Biochemist: The target is RNA 2',3'-cyclic phosphodiesterase from Jeotgalibacillus.

Target sequence: MQLEALEMSNPHYFIAAELPADVKEKIEKQKKQWSEKFKFKQWTHMEDLHITLAFLGAADEKEIEQYQRYLKEKIPELPAADLVIERTDYFGREANPRIFWIGPKDELGLQTLYNLVQQIVAKAGGTTEKRPYRPHITLAKKWIGNETFQLPESIQAIDFTVSSVALYRIHPAESPKYEVVARFMMQQ

Starting minibinder: DDDFDFDFSDFDDSDDGEEAEEYFQELHEYFPGSKYLYAVYKALRSGKISPEEALELLDDIFYP

Structure prediction before any mutation:
Amino acid sequence: MQLEALEMSNPHYFIAAELPADVKEKIEKQKKQWSEKFKFKQWTHMEDLHITLAFLGAADEKEIEQYQRYLKEKIPELPAADLVIERTDYFGREANPRIFWIGPKDELGLQTLYNLVQQIVAKAGGTTEKRPYRPHITLAKKWIGNETFQLPESIQAIDFTVSSVALYRIHPAESPKYEVVARFMMQQ
Amino acid sequence: DDDFDFDFSDFDDSDDGEEAEEYFQELHEYFPGSKYLYAVYKALRSGKISPEEALELLDDIFYP
């Protein structure tokens, strides 16, 4: 199903914390093992793994330039954040979830970054989200097994540092489908 | 924000239809006033897309 079916003409974008390459490889190893026993319709491509900070939706060139300007100015002011990924969880129905994901047990390392990005979205004229922040890395979408999904207890802990934020453009018909439009390094 | 409640009172009783209704309610709570939710809802209720197509669109829009 293409986003164009909704009669929305502009490309869609989001802002996310990037994962280091070695972290993506560690996640990919576990994801491959899970993909052998869990029946999901779609598994996230290794290169598409990320932690979403803001959904932007459809945006024109002027809006994207404005986001880039604010991100370039503000992201370098924040220190890199250390994270431990070890939690497994889901969105949707417990027995047959829509989204299977992993994340940190607590979000304190990301909360300041998330708040800054939400402020940038508001300042650029976008609509900010009204929900408690729940950082996650999506592994798979749409359970299609005939059996009840059994959520794994945890993932082997992965320690890493978030040191960069990216503005992504979505290409719905491709795999991998997320293009880095611009990258912004945090303070080291 | 238009506080529009999604009307599913005469909607598809299939499992996919019930799941779509639940997902819309959940996403509405998280993204109140989202024009993307309204767009998918309109396509679903007009018959342009099925409940499963709506669910997949919502996954892709809100959980990139």

All structures and binding outcomes here are computed predictions, not measurements.

Assume Y to T at position 36 of the binder is introduced. Is binding predicted to drop?

Structural biologist: No, it's predicted to stay level, so the starting design remains the current lead. Y36, in helix 2, lies against the target's M8, H12, F55 and G57 and hydrogen-bonds to the A58 backbone. Threonine keeps only H12, suggesting that the ring's other contacts are dispensable or offset elsewhere.

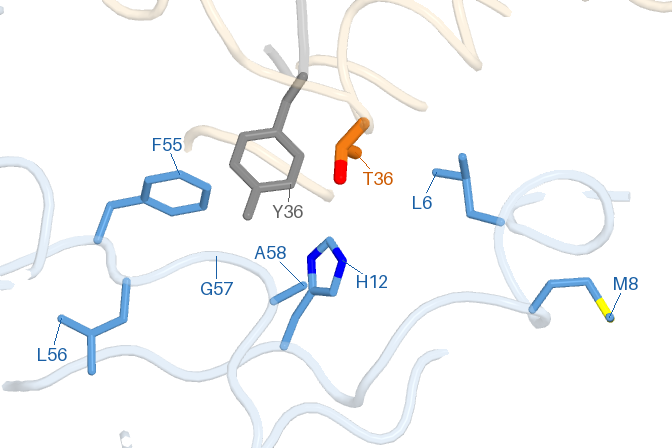
Y to T at position 36, with the old side chain gray, the new one orange, and target residues including H12, F55 and G57 blue. These views use one predicted model apiece and draw its polar contacts as dashes; a bond that most other predictions lack is treated as absent in the text.

Biochemist: Is it bad news to combine E to M at position 19, E to H at 22, E to W at 56 and D to R at 59?

Structural biologist: Yes, predicted binding suffers badly, and they are dropped. The original acids form salt bridges with the target's R93, R98 and K41, while the variant has no reliable placement. Stripping negative charge opposite basic residues probably hurts, though no single mutation can be blamed.

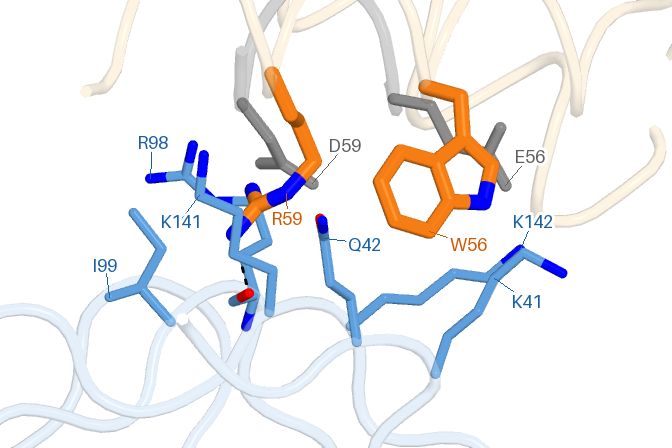
D to R at position 59 and E to W at 56, with target K41, R98, I99 and K141.

Biochemist: Would E to Y at position 19 alone make binding weaker or stronger?

Structural biologist: Stronger, by the prediction, and this becomes the current lead. The glutamate, in helix 1, touches target R93 and pairs with R98. Tyrosine gives up that salt bridge but rests against the target's G92, R93 and R98 and hydrogen-bonds to the backbone of R93 and N96. A ring with a polar tip seems to suit this loop.

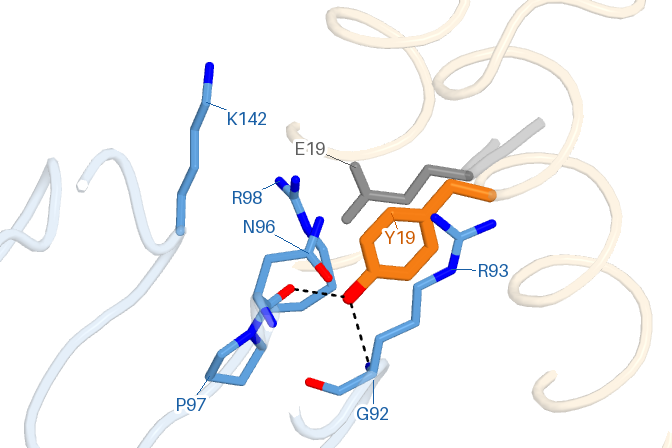
E to Y at position 19, with target G92, R93, N96 and R98.

Biochemist: Suppose the next step is I to Y at position 61. Is binding expected to fall?

Structural biologist: No, it's expected to hold steady, and isoleucine stays. From helix 3, I61 touches target L3 and F55, whereas tyrosine touches F55 and G57. The binder's Y36 loses its hold on that same patch, so one ring may simply replace the other.

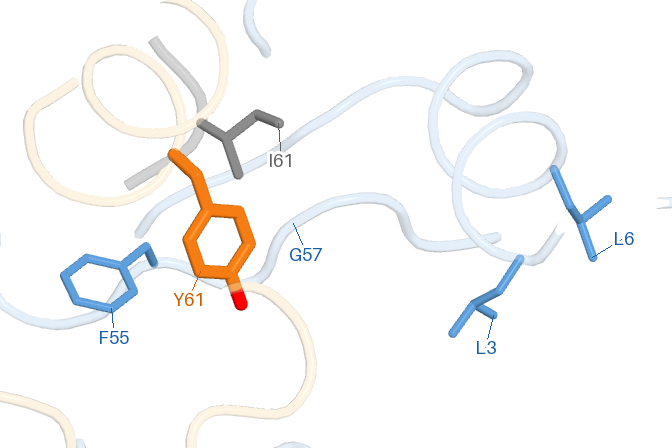
I to Y at position 61, with target L3, F55 and G57.

Biochemist: Frankly, is Y to H at position 19 bad for binding?

Structural biologist: No, the prediction is neutral, and the current lead keeps tyrosine. Histidine still sits against target G92, R93 and R98, with a hydrogen bond to R98 replacing those to the loop backbone. Another ring capable of hydrogen bonding apparently serves about as well.

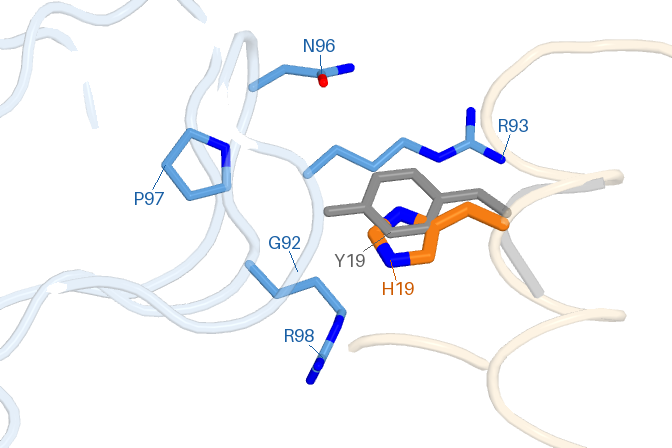
Y to H at position 19, with target G92, R93, N96 and R98.

Biochemist: Would a variant with Y to W at position 19, E to S at 22, Y to K at 30 and I to V at 61 bind more weakly or more strongly?

Structural biologist: Far more weakly, the model predicts, so it is set aside. The binder shifts: W19 touches only target R98, S22 lacks the salt bridge to R93, and V61 moves from target L3 and F55 to H12 and P172. Where Y30 lies along the target loop around R131, lysine puts like charges together. Any of these could contribute.

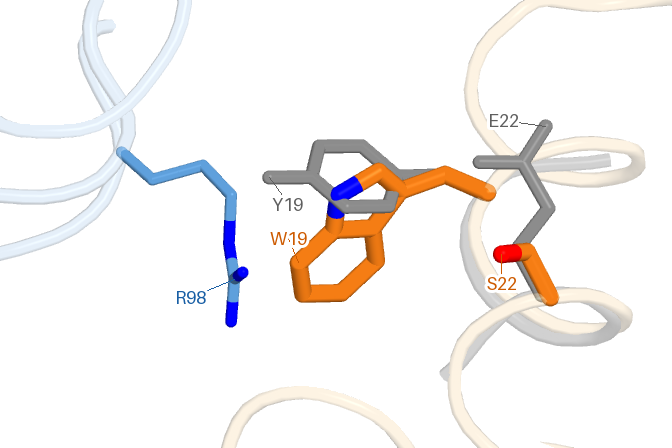
Y to W at position 19 and E to S at 22, with target R98 and the old binder overlaid on the new pose.

Biochemist: Assume S to D at position 46 and E to R at 52. Does predicted binding drop?

Structural biologist: No, it's predicted to rise, and both carry forward. Position 46 makes no lasting target contact either way. E52 forms salt bridges with target R98 and K142, while arginine only grazes K142. Elsewhere, binder Y23 gains a hydrogen bond to target R98, and the D59 backbone gains one to target K141. The contacts at the mutated positions don't explain the improvement.

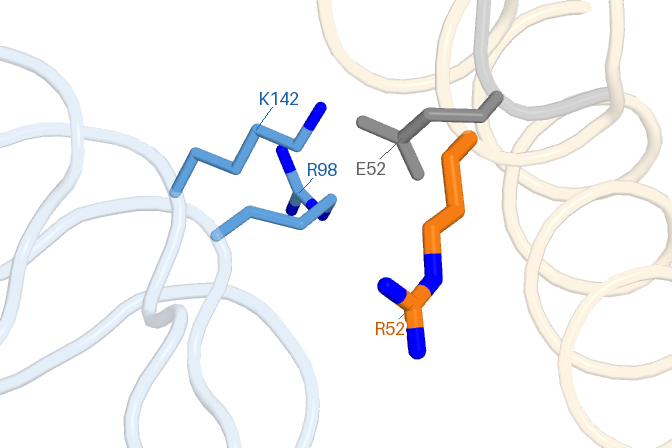
E to R at position 52, with target R98 and K142.

Biochemist: Is F to Y at position 31, with Y to F at 36, bad news?

Structural biologist: Yes, modelled binding suffers, and the pair is not kept. F31, in a binder loop, touches target F55, E129 and R131, and tyrosine adds hydrogen bonds to E129 and the K130 backbone. But F36 gives up target H12, F55, G57 and A58, merely brushing L6, and binder Y30 loses its backbone bond to target K130. The losses may outweigh the gains, though this step can't separate the mutations.

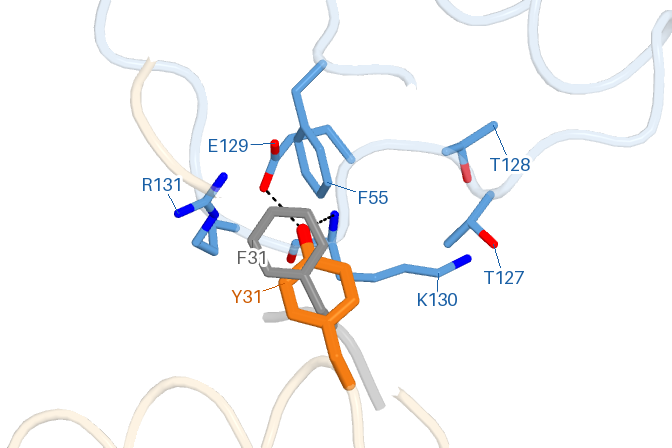
F to Y at position 31, with target F55, E129, K130 and R131.

Biochemist: Would E to I at position 22, I to V at 49, E to V at 56 and D to G at 59 weaken binding or strengthen it?

Structural biologist: Weaken it greatly, according to the prediction, so the current lead stands. No dependable bound arrangement emerges. I49 touches only target M1, but the replaced acids pair with the target's R93, K41 and R98. Lost charge pairing is a likely cause, and glycine may also loosen helix 3.

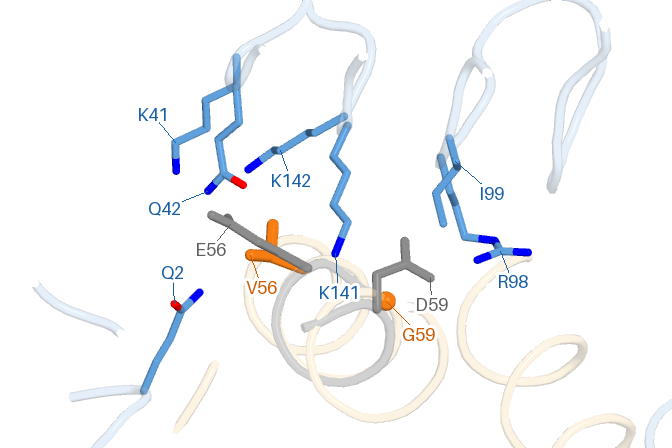
E to V at position 56 and D to G at 59, overlaid on the earlier pose, with target K41, R98, I99 and K142.

Biochemist: Suppose F to D at position 31 comes with E to D at 53. Is binding predicted to fall?

Structural biologist: Yes, it's predicted to fall steeply, and neither stays. Aspartate at 31 abandons the ring's contacts with target F55, E129 and R131 and just reaches T127. Position 53 goes from no stable contact to skimming target Q2, and the binder shifts. The lost aromatic packing is the more plausible cause, though it isn't isolated.

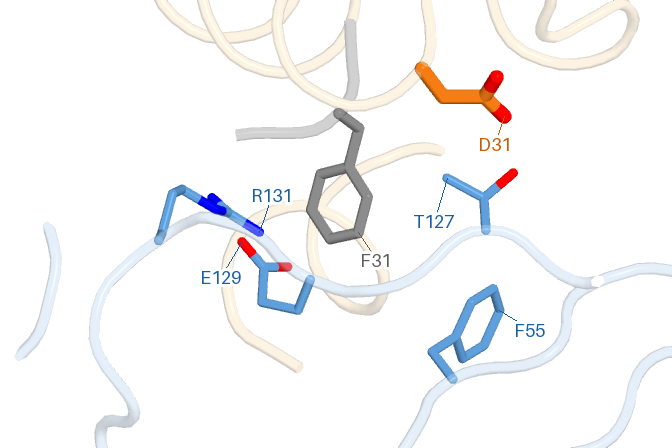
F to D at position 31, with target F55, T127, E129 and R131.

Biochemist: Plainly, do F to W at position 62 and Y to M at 63 hurt?

Structural biologist: Yes, computed binding suffers severely, and both are discarded. F62 rests on target F55, while Y63 nestles among the target's F91, I99, R131 and H136. Their backbones hydrogen-bond to target R131 and K141. The variant can't be placed with confidence, which suggests that this end of the binder needs a close match in shape.

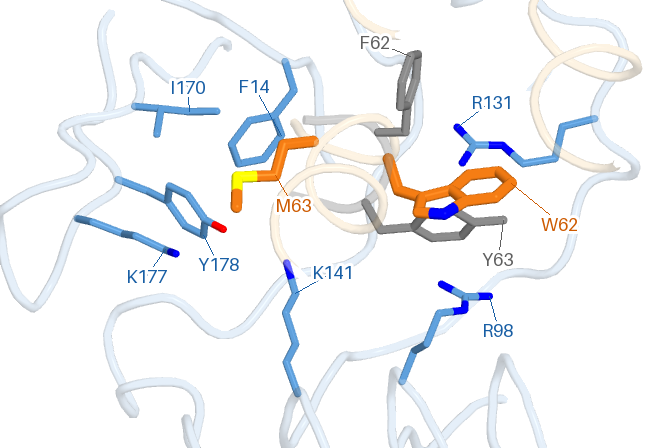
F to W at position 62 and Y to M at 63, overlaid on the earlier pose, with target F14, R98, R131 and K141.

Biochemist: Take Y to D at position 36, E to Q at 56, D to Q at 59 and D to S at 60. Weaker than the current lead, or stronger?

Structural biologist: Much weaker in the prediction, so none is kept. The binder sits differently, without helix 3's salt bridges to target K41, R98 and K141. Q56 meets target I170 and K177, Q59 meets K141, S60 touches F55, and D36 finds no steady partner. Neutral polar groups seem poor substitutes for those acids, although position 36 may contribute too.

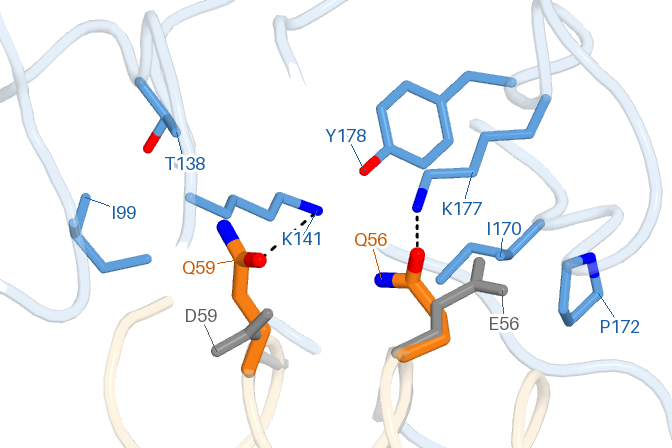
E to Q at position 56 and D to Q at 59, with target K141, I170 and K177 and the old binder overlaid on the new pose.

Biochemist: Assume E to K at position 21, F to Y at 31, L to M at 55 and I to Y at 61. Is binding expected to drop?

Structural biologist: No, it's expected to rise, and all four enter the current lead. Y31 keeps target F55 and R131, adds T127, and hydrogen-bonds to E129, R131 and the K130 backbone. M55 settles against target R98, which leucine hardly reaches. Y61 extends from target F55 to H12 and G57, while position 21 stays off the interface. No mutation earns sole credit, especially as Y61 alone is neutral in an earlier step.

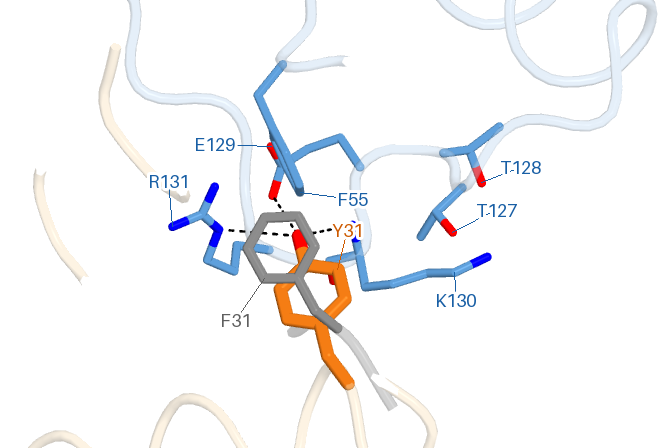
F to Y at position 31, with target F55, T127, E129, K130 and R131.

Biochemist: Is D to Q at position 1, with Y to F at 36, bad news?

Structural biologist: No, it's predicted to be neutral, and the current lead is unchanged. Neither residue at position 1 holds the target. Y36 now touches only target H12, which phenylalanine grazes. With binder Y61 covering target F55 and G57, the hydroxyl at 36 probably has little to do.

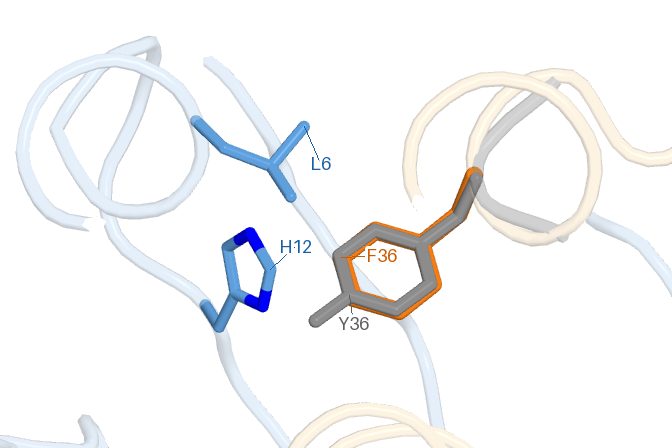
Y to F at position 36, with target L6 and H12.

Biochemist: Would V to F at position 40 make binding weaker or stronger?

Structural biologist: Far weaker, as modelled, so valine stays. Both side chains touch target L3 from helix 2, but with phenylalanine the binder's Y31, Y36 and P64 lose target T127, H12 and T52, respectively. The larger ring may disturb how the binder sits, though those losses hardly explain so large a drop.

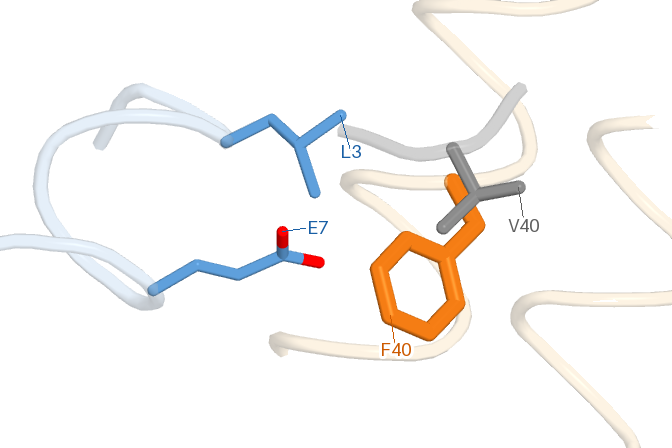
V to F at position 40, with target L3 and E7.

Biochemist: Suppose F to L at position 6 accompanies Y to F at 36. Does computed binding decline?

Structural biologist: No, it's predicted to stay about level, and neither is adopted. Position 6 has no persistent target contact before or after, and either ring at 36 lies against target H12. The hydroxyl again looks dispensable in this setting.

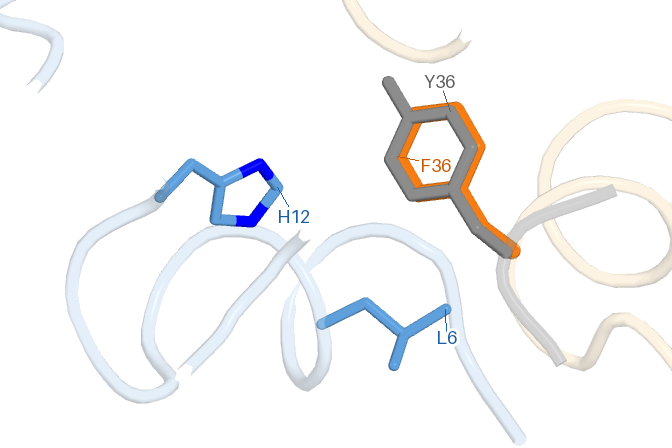
Y to F at position 36, beside target L6 and H12.

Biochemist: Is Y to F at position 19 bad for binding?

Structural biologist: Yes, predicted binding suffers, and tyrosine is retained. Phenylalanine still covers target G92, R93 and R98, but loses the contact with N96 and the hydrogen bonds to the backbone of R93, N96 and R98. Since histidine is tolerated, this site seems to reward a ring that can also hydrogen-bond.

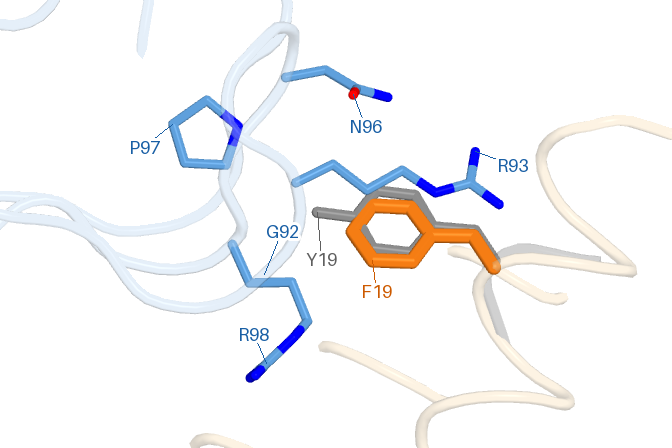
Y to F at position 19, with target G92, R93, N96 and R98.

Biochemist: Which design is best overall?

Structural biologist: The one carrying Y19, K21, Y31, D46, R52, M55 and Y61. It is predicted to bind far better than the start, with a confidently modelled interface.

Final sequence: DDDFDFDFSDFDDSDDGEYAKEYFQELHEYYPGSKYLYAVYKALRDGKISPREAMELLDDYFYP

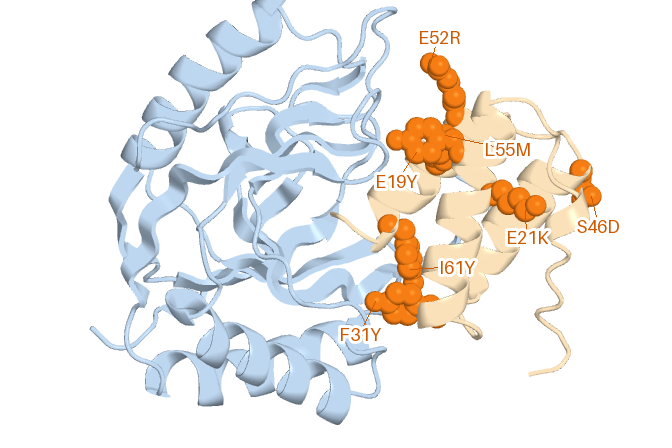
The final complex, with the target pale blue, the binder pale orange, and side chains that differ from the start as orange spheres.

Biochemist: What does this target want from a binder?

Structural biologist: The predictions favor acids facing its basic residues: binder E22 by target R93, E56 by K41 and K142, D59 by R98, and D60 by K141. They also favor a hydrogen-bonding ring at 19 against the target's R93 loop, aromatics at 30 and 31 along its R131 loop, and F62 and Y63 against target F55 and F91, respectively. Binder R52, M55 and Y61 belong to favorable combinations. Apart from position 19, most of this rests on grouped mutations.

They disfavor removing those acids together, putting charges at 30 or 31, reshaping 62 and 63 together, deleting the hydroxyl at 19, or enlarging V40 to phenylalanine. Position 36 is more forgiving despite its broad starting contacts, so touching the target does not by itself make a side chain essential.